# Side-chain swaps in a minibinder against a Priestia SMI1/KNR4 family protein

The target is an SMI1/KNR4 family protein from Priestia.

Target sequence: MKKFQYLQSYVHKKPLTSFPAALHVFFPASSQEIKQCEQYFTGGLPKELAVFYKEVGFGFVYPEASQRLFNRIISPSELMELSSREATMLPFLEVKEDIYMFIDHTGSIYWQHERVATDIKDLLAKMEQRLTFFLRGSSFTLSLLA

Starting binder: MSRFDPSDPEDRASIRRRAEEALRRHPGLRGPYGIFRVYYILYALAGLSAIEAARLARAVVRAERRRR

The predicted pose of the binder on its target:
Amino acid sequence: MKKFQYLQSYVHKKPLTSFPAALHVFFPASSQEIKQCEQYFTGGLPKELAVFYKEVGFGFVYPEASQRLFNRIISPSELMELSSREATMLPFLEVKEDIYMFIDHTGSIYWQHERVATDIKDLLAKMEQRLTFFLRGSSFTLSLLA
Amino acid sequence: MSRFDPSDPEDRASIRRRAEEALRRHPGLRGPYGIFRVYYILYALAGLSAIEAARLARAVVRAERRRR
């Protein structure tokens, strides 16, 4: 059973006729791109990040109702562009323009130098919980504005 | 061309029309985050690489900031 199977329905492999107003919007990463990324970094990729790229890809997680946050998991190509080969802390999620959460080789996730999650699955759960609590009915808010 | 060509004005206009419709239907996406997300997604769905989609979407956001 795939670790991120519940996200598979948000992975877009084909053009759509309408804009996907969904909770998440992901794009697949190619196996070649992932391998290039693993070979680029001296320490390779953190295991869970490599699994996430293979099972899901990259893209957007959880809309933020204030519209201040990107919450974009960046592609393997972008990760290589942003990082030196010797990097031990990888900028995997763009929170705001050019401001990132980082992941280390153990899979721990950092925001502004503080550990905020133990792995990607933990981060996604915390983001979901925060969105539900803070914004209560974000889809309800969009419905009122539609 | 079956692929999106970012140098072709008609291709850019097509993306702009789809983006404007999405933003109209979803007014909560009209801030800089929403504009970036809409254009990035449409460029990516049109077949652009992640790097190029991000560059073009960021350029749109910056142009919107200057226009206001």

All structures and changes in binding described here are computed, not measured.

## Helix 2 and its neighbors

The first candidate carries Y33K and A50V. In the binder's helix 2, Tyr33 lies along the target loop from Gln67 to Phe70, while Ala50 in helix 3 meets the target's Phe58 and Glu78. Computed binding drops sharply, and no reliable complex emerges. Losing the ring or crowding a small site could be responsible.

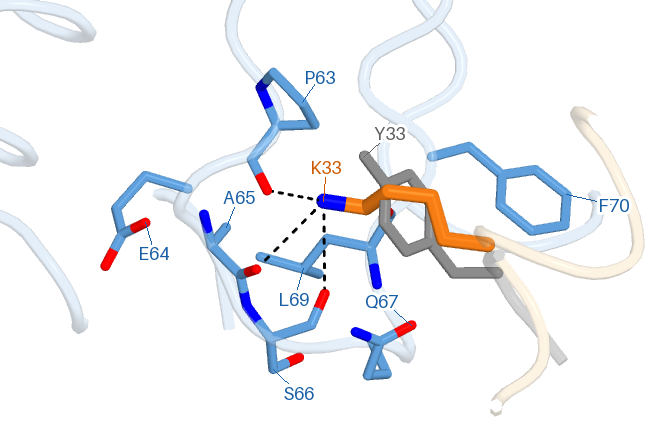
Y33K beside the target's Gln67, Leu69 and Phe70, with the old side chain gray, the new one orange and target residues blue. These views use one predicted model apiece and draw its polar contacts as dashes; the text counts only contacts that most of the models share.

Y33F, F36Y and Y40A alter the aromatic face of helix 2. Besides Tyr33 on the loop, it includes Phe36 against the target's Phe60, Phe70 and Arg72, and Tyr40 against its Phe27, Phe60 and Arg72. This candidate underperforms in silico, and its placement is uncertain. Removing the ring at 40 is the most drastic change, though the moved hydroxyl may also matter.

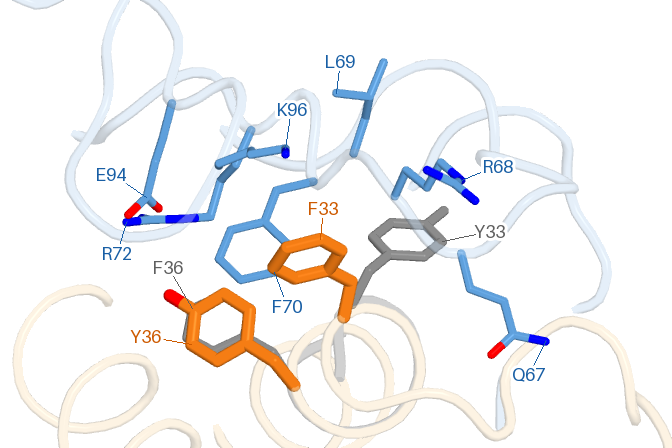
Y33F and F36Y near the target's Leu69, Phe70 and Arg72.

Next come R18G, G34F and F36M. Arg18 in helix 1 hydrogen-bonds to the backbone of the target's Leu16, Gly34 grazes its Gln67, and Phe36 rests on its aromatic rings. The swaps are predicted to impair binding. Without a trustworthy model, a helix loosened by glycine, added bulk and a lost ring all remain possible causes.

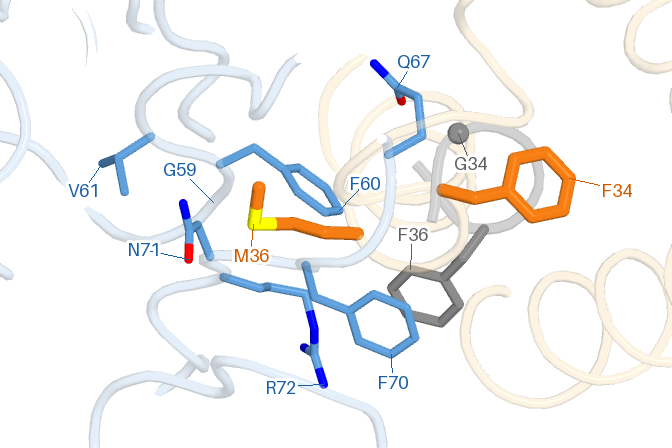
F36M and G34F, overlaid on the earlier design's pose, near the target's Phe60, Gln67 and Phe70.

P27L changes a binder loop proline with no lasting target contact, and Y33L replaces the ring beside the target's Gln67 to Phe70. The pair ranks worse, with no well-defined binding mode. Leucine may cover that loop less well, or the binder's own loop may need proline's rigidity.

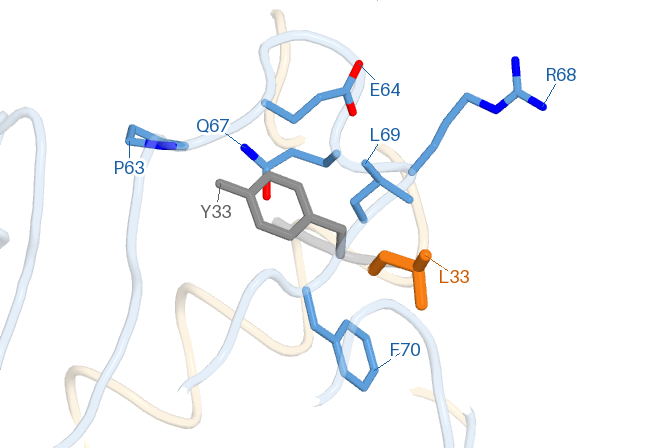
Y33L next to the target's Gln67, Arg68, Leu69 and Phe70.

Another candidate combines R18L, I51H and R65K. Arg18 bonds to the target's Leu16 backbone, and in helix 3, Ile51 sits against the target's Ser77, Glu78 and Glu81 while Arg65 pairs with its Glu97. Computed binding goes down, so the starting design remains the best so far. The modelled complex is too uncertain to show why.

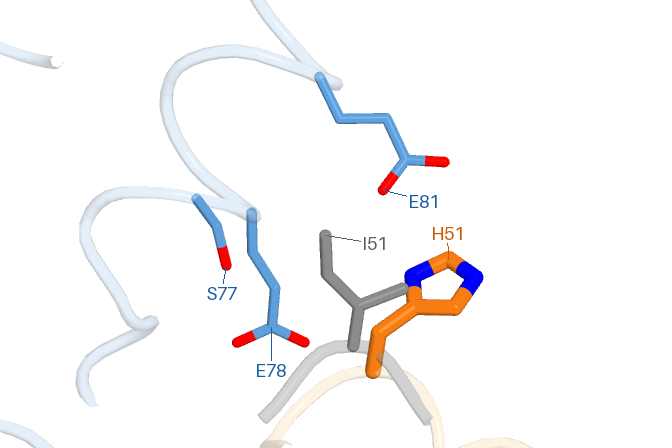
I51H facing the target's Ser77, Glu78 and Glu81.

## The target's Phe27 and its acidic patch

A44V enlarges a helix 2 residue that touches the target's Phe27. It is predicted to improve binding and becomes the best design so far. Valine keeps that contact, and its extra methyl groups probably fill space beside the ring. Elsewhere, the binder's Arg37 gains a hydrogen bond to the target's Phe70 backbone, while its Gly28 loses one to the target's Gln67.

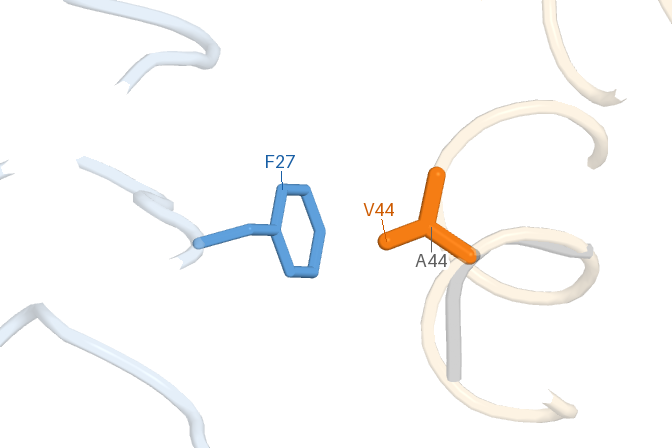
A44V against the target's Phe27.

R16E, F36Y and V44R follow. The binder's Arg16 has no persistent partner, Phe36 contacts the target's Phe60, Phe70 and Arg72, and Val44 contacts its Phe27. The candidate ranks far worse and yields no dependable structure. A long, charged side chain at the nonpolar site 44 is a plausible cause, though it is not tested alone.

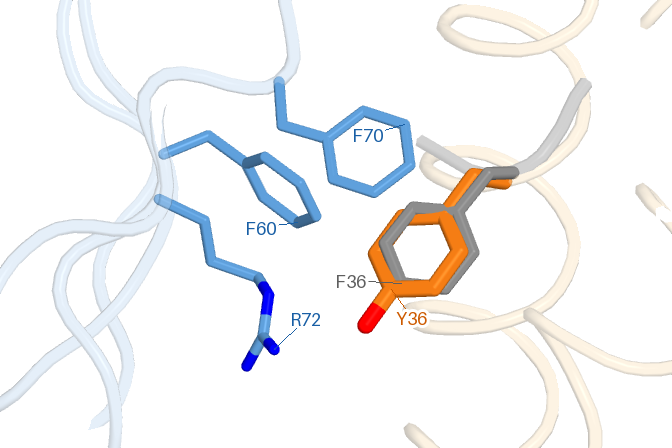
F36Y among the target's Phe60, Phe70 and Arg72.

R18Q and A54R replace residues that now only brush the target, at its Leu16 and Glu78 respectively. Computed binding goes up, and both swaps join Val44 in the best design so far. Gln18 finds no regular partner, whereas Arg54 in helix 3 forms salt bridges with the target's Glu78 and Asp98. These may outweigh repulsion from the target's nearby Arg72, although the glutamine could also contribute.

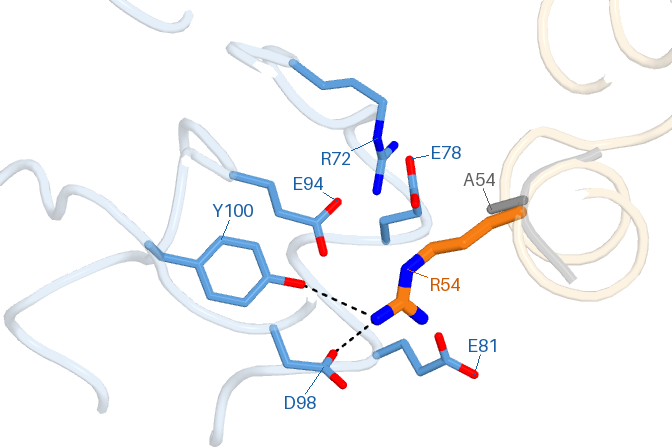
A54R near the target's Arg72, Glu78 and Asp98.

F36Y returns with R37L. Phe36 lies on the target's Phe60, Phe70 and Arg72, and Arg37 on its Phe60 and Pro63. Together they are predicted to destabilize the complex. Leu37 keeps the arginine's partners, but Tyr36 retains only Phe70, and the binder's Arg54 trades the target's Glu78 for Glu94. The added hydroxyl may push the ring off its seat, which would fit every candidate carrying F36Y.

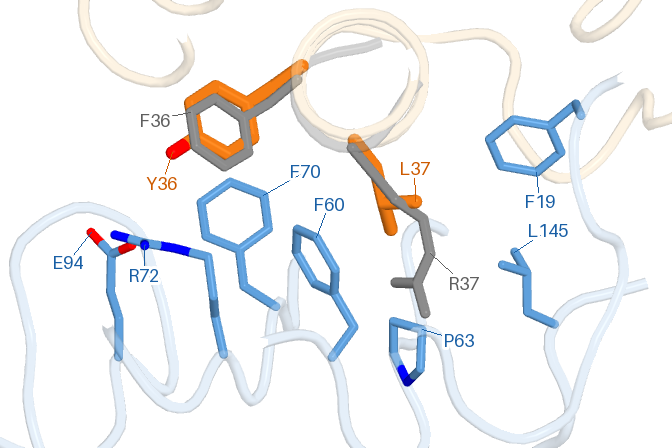
R37L and F36Y near the target's Phe60, Pro63, Phe70 and Arg72.

R55Q removes a helix 3 charge that has no stable target contact. Computed binding is essentially unchanged, and the swap is not kept. Gln55 just reaches the target's Glu81, and the neighboring Arg54 moves away from the target's Asp98 and Arg72. Position 55 seems peripheral.

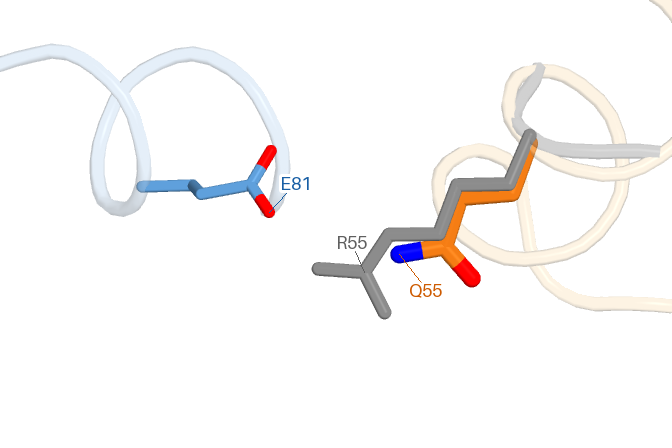
R55Q beside the target's Glu81.

## The target's aromatic face

Y33A, I41M and A50N are made together. Tyr33 follows the target's Gln67 to Phe70, Ile41 in helix 2 spans its Phe19, Pro20, Val25, Phe27 and Phe60, and Ala50 meets its Phe58 and Glu78. The candidate underperforms by a wide margin in silico. Ala33 loses Gln67, Met41 loses Phe60, and the binder's Tyr40 separates from the target's Arg72. Asn50 adds a hydrogen bond to the target's Ser75, apparently too little to offset poorer packing.

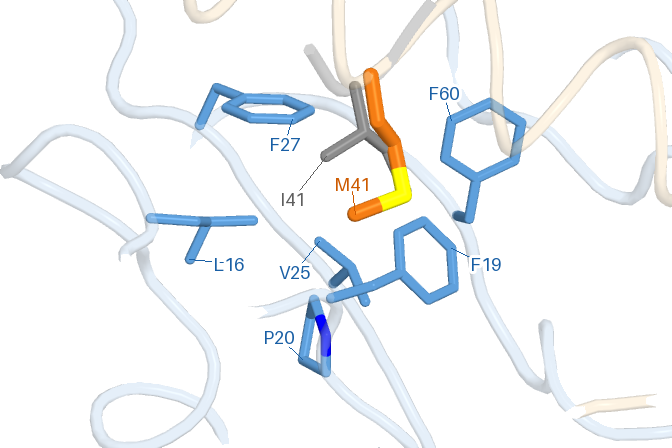
I41M among the target's Phe19, Pro20, Val25, Phe27 and Phe60.

In V44F, L45M and R54A, the first two swaps replace helix 2 residues on the target's Phe27, and the third removes the arginine paired with its Glu78 and Asp98. Computed binding falls steeply. Phe44 also reaches the target's Phe58, and Met45 its Pro15 and Leu16, but Ala54 cannot form salt bridges and the binder's Tyr40 again leaves the target's Arg72. The lost charge, excess bulk or both may be to blame.

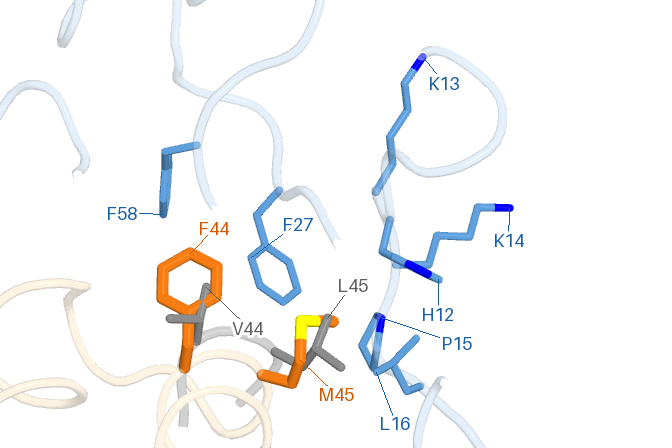
L45M and V44F near the target's Pro15, Leu16, Phe27 and Phe58.

L42I, V44P and L45N cluster in helix 2, where Leu42 touches the target's Phe19, and Val44 and Leu45 touch its Phe27. They are predicted to impair binding severely, and the binder has no credible docked position. Proline lacks the backbone NH that a helix uses for hydrogen bonding, so distortion is a likely contributor.

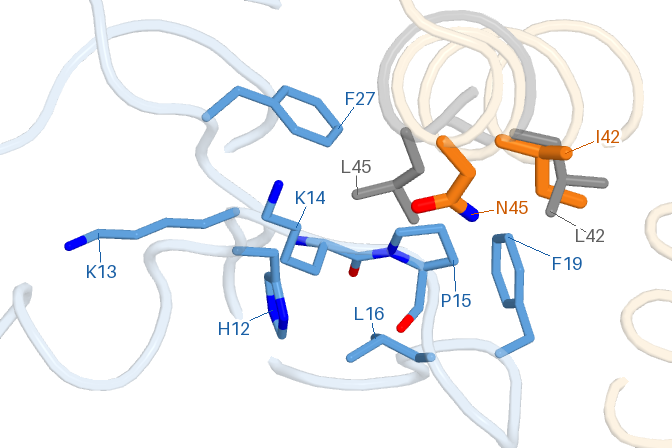
L45N and L42I, overlaid on the earlier design's pose, near the target's Leu16, Phe19 and Phe27.

Y40S and I41A shrink adjacent residues that both contact the target's Phe27 and Phe60, with Tyr40 also reaching its Arg72 and Ile41 its Phe19, Pro20 and Val25. The result ranks far worse, and the pose is unresolved. Truncating both probably strips too much surface from the center of the interface.

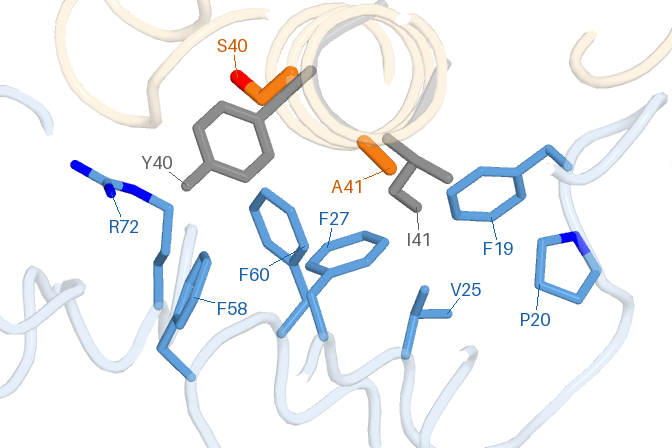
I41A and Y40S over the target's Phe19, Phe27, Phe60 and Arg72.

R37M, I41T and L45T fall on successive turns of helix 2. Arg37 rests on the target's Phe60 and Pro63, Ile41 on the patch around its Phe19, and Leu45 on its Phe27. This candidate outperforms the best design so far in silico and replaces it. Met37 extends to the target's Phe19, Ala65 and Phe70, while Thr41 keeps only Phe19 and Phe27. Thr45 adds the target's Pro15 and Leu16 and hydrogen-bonds to the Leu16 backbone. An uncharged chain among the rings, with compact threonines behind it, may seat the helix better, but no swap can be credited individually.

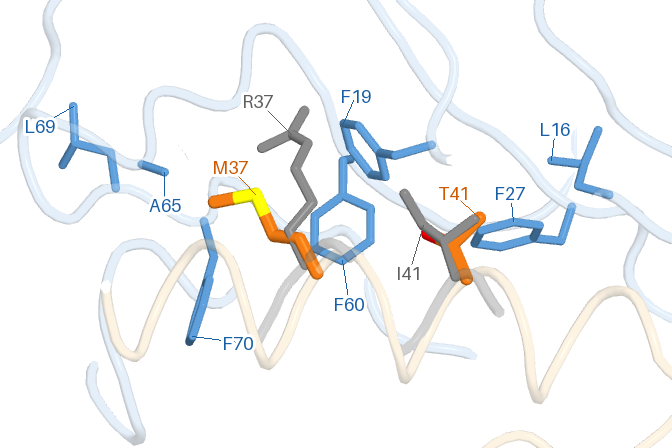
R37M and I41T near the target's Phe19, Phe27, Phe60, Ala65 and Phe70.

V44L lengthens a side chain that now contacts both Phe27 and Phe58 of the target. Computed binding goes down. Leucine keeps those partners, but the binder's Met37 loses the target's Phe70. Since valine outranks both alanine and leucine in the predictions, the site appears to have a narrow size preference, with extra bulk perhaps shifting the helix.

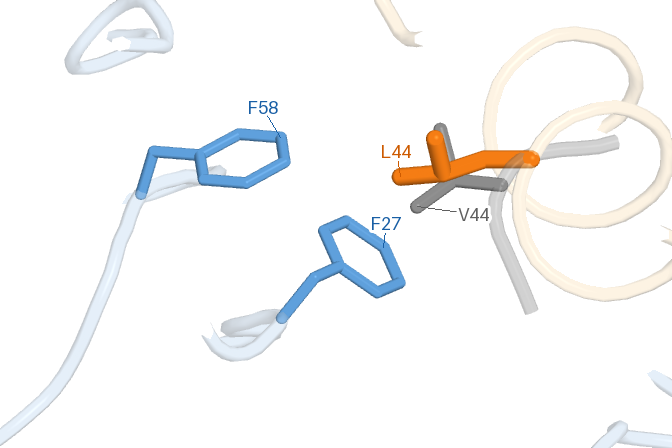
V44L against the target's Phe27 and Phe58.

## The binder's termini and the flanks of helix 2

M1F changes the binder's first residue, which makes no consistent contact, and R65E reverses the charge paired with the target's Glu97. The candidate ranks about the same and is not carried forward. Neither new residue engages the target, and the binder's Tyr40 loses a hydrogen bond to the target's Glu78. The binder's Arg62 takes over the salt bridge to Glu97, which may explain the tolerance.

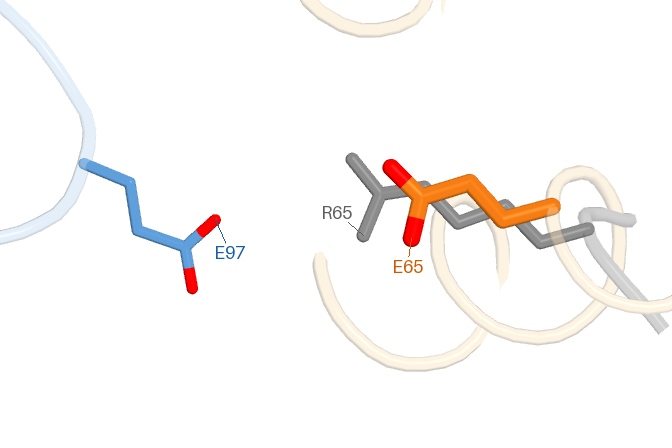
R65E near the target's Glu97.

M37R and T45Y replace the methionine spread over the target's Phe19, Phe60, Pro63, Ala65 and Phe70, and the threonine bonded to its Leu16 backbone. The pair is predicted to destabilize the complex greatly. Arg37 hydrogen-bonds to the Pro63 backbone but gives up Phe19, Ala65 and Phe70. Tyr45 reaches the target's His12 but lacks the bond to Leu16, and the binder's Tyr40 slips off the target's Phe58. Reduced nonpolar contact at 37 and bulk at 45 probably both matter.

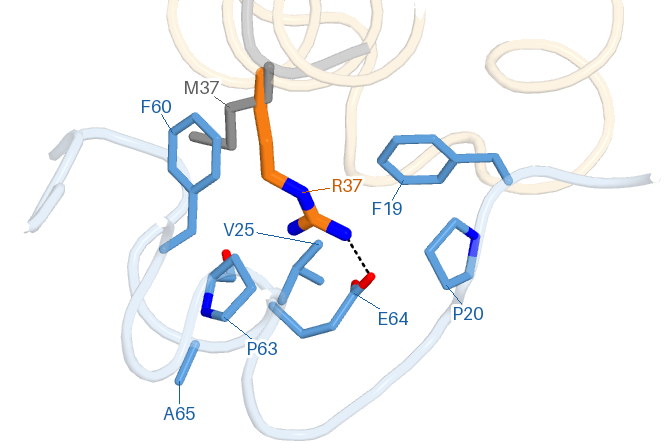
M37R near the target's Phe19, Phe60, Pro63 and Ala65.

## The interface as a whole

The best design overall carries R18Q, R37M, I41T, A44V, L45T and A54R. It ranks far better than the starting binder in silico, and its complex is modelled with confidence.

Final binder: MSRFDPSDPEDRASIRRQAEEALRRHPGLRGPYGIFMVYYTLYVTAGLSAIEARRLARAVVRAERRRR

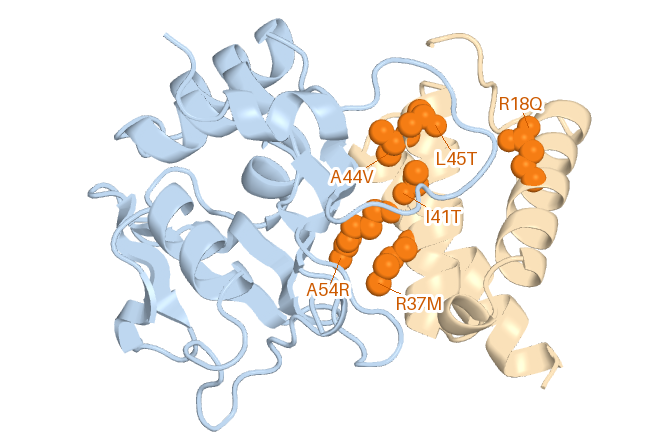
The whole final complex, with the target pale blue, the binder pale orange and the side chains that differ from the start as orange spheres.

The predictions favor a helix 2 that fits closely over the target's Phe19, Phe27, Phe58, Phe60 and Phe70. On the binder, this means aromatic Tyr33, Phe36 and Tyr40, the last also hydrogen-bonding to the target's Arg72 and Glu78. It also means flexible, nonpolar methionine at 37, compact valine at 44, and threonines at 41 and 45, the latter bonding to the target's Leu16 backbone. Among these positions, only 44 is tested alone.

In helix 3, the predictions favor keeping Ala50 and Ile51 against the target's Glu78 region, with arginines facing its acidic residues. The exact pairings seem fluid: in the final model, the binder's Arg58 pairs with the target's Asp98 and Arg65 with its Glu97, while Arg54 shows no salt bridge. Binder positions 1, 55 and 65 appear tolerant.

The predictions disfavor leucine at 44 and, on the evidence of combined swaps, a ring, charge or proline there. The same weaker evidence argues against tyrosine at 36 or 45, replacing Tyr33, and truncating Tyr40.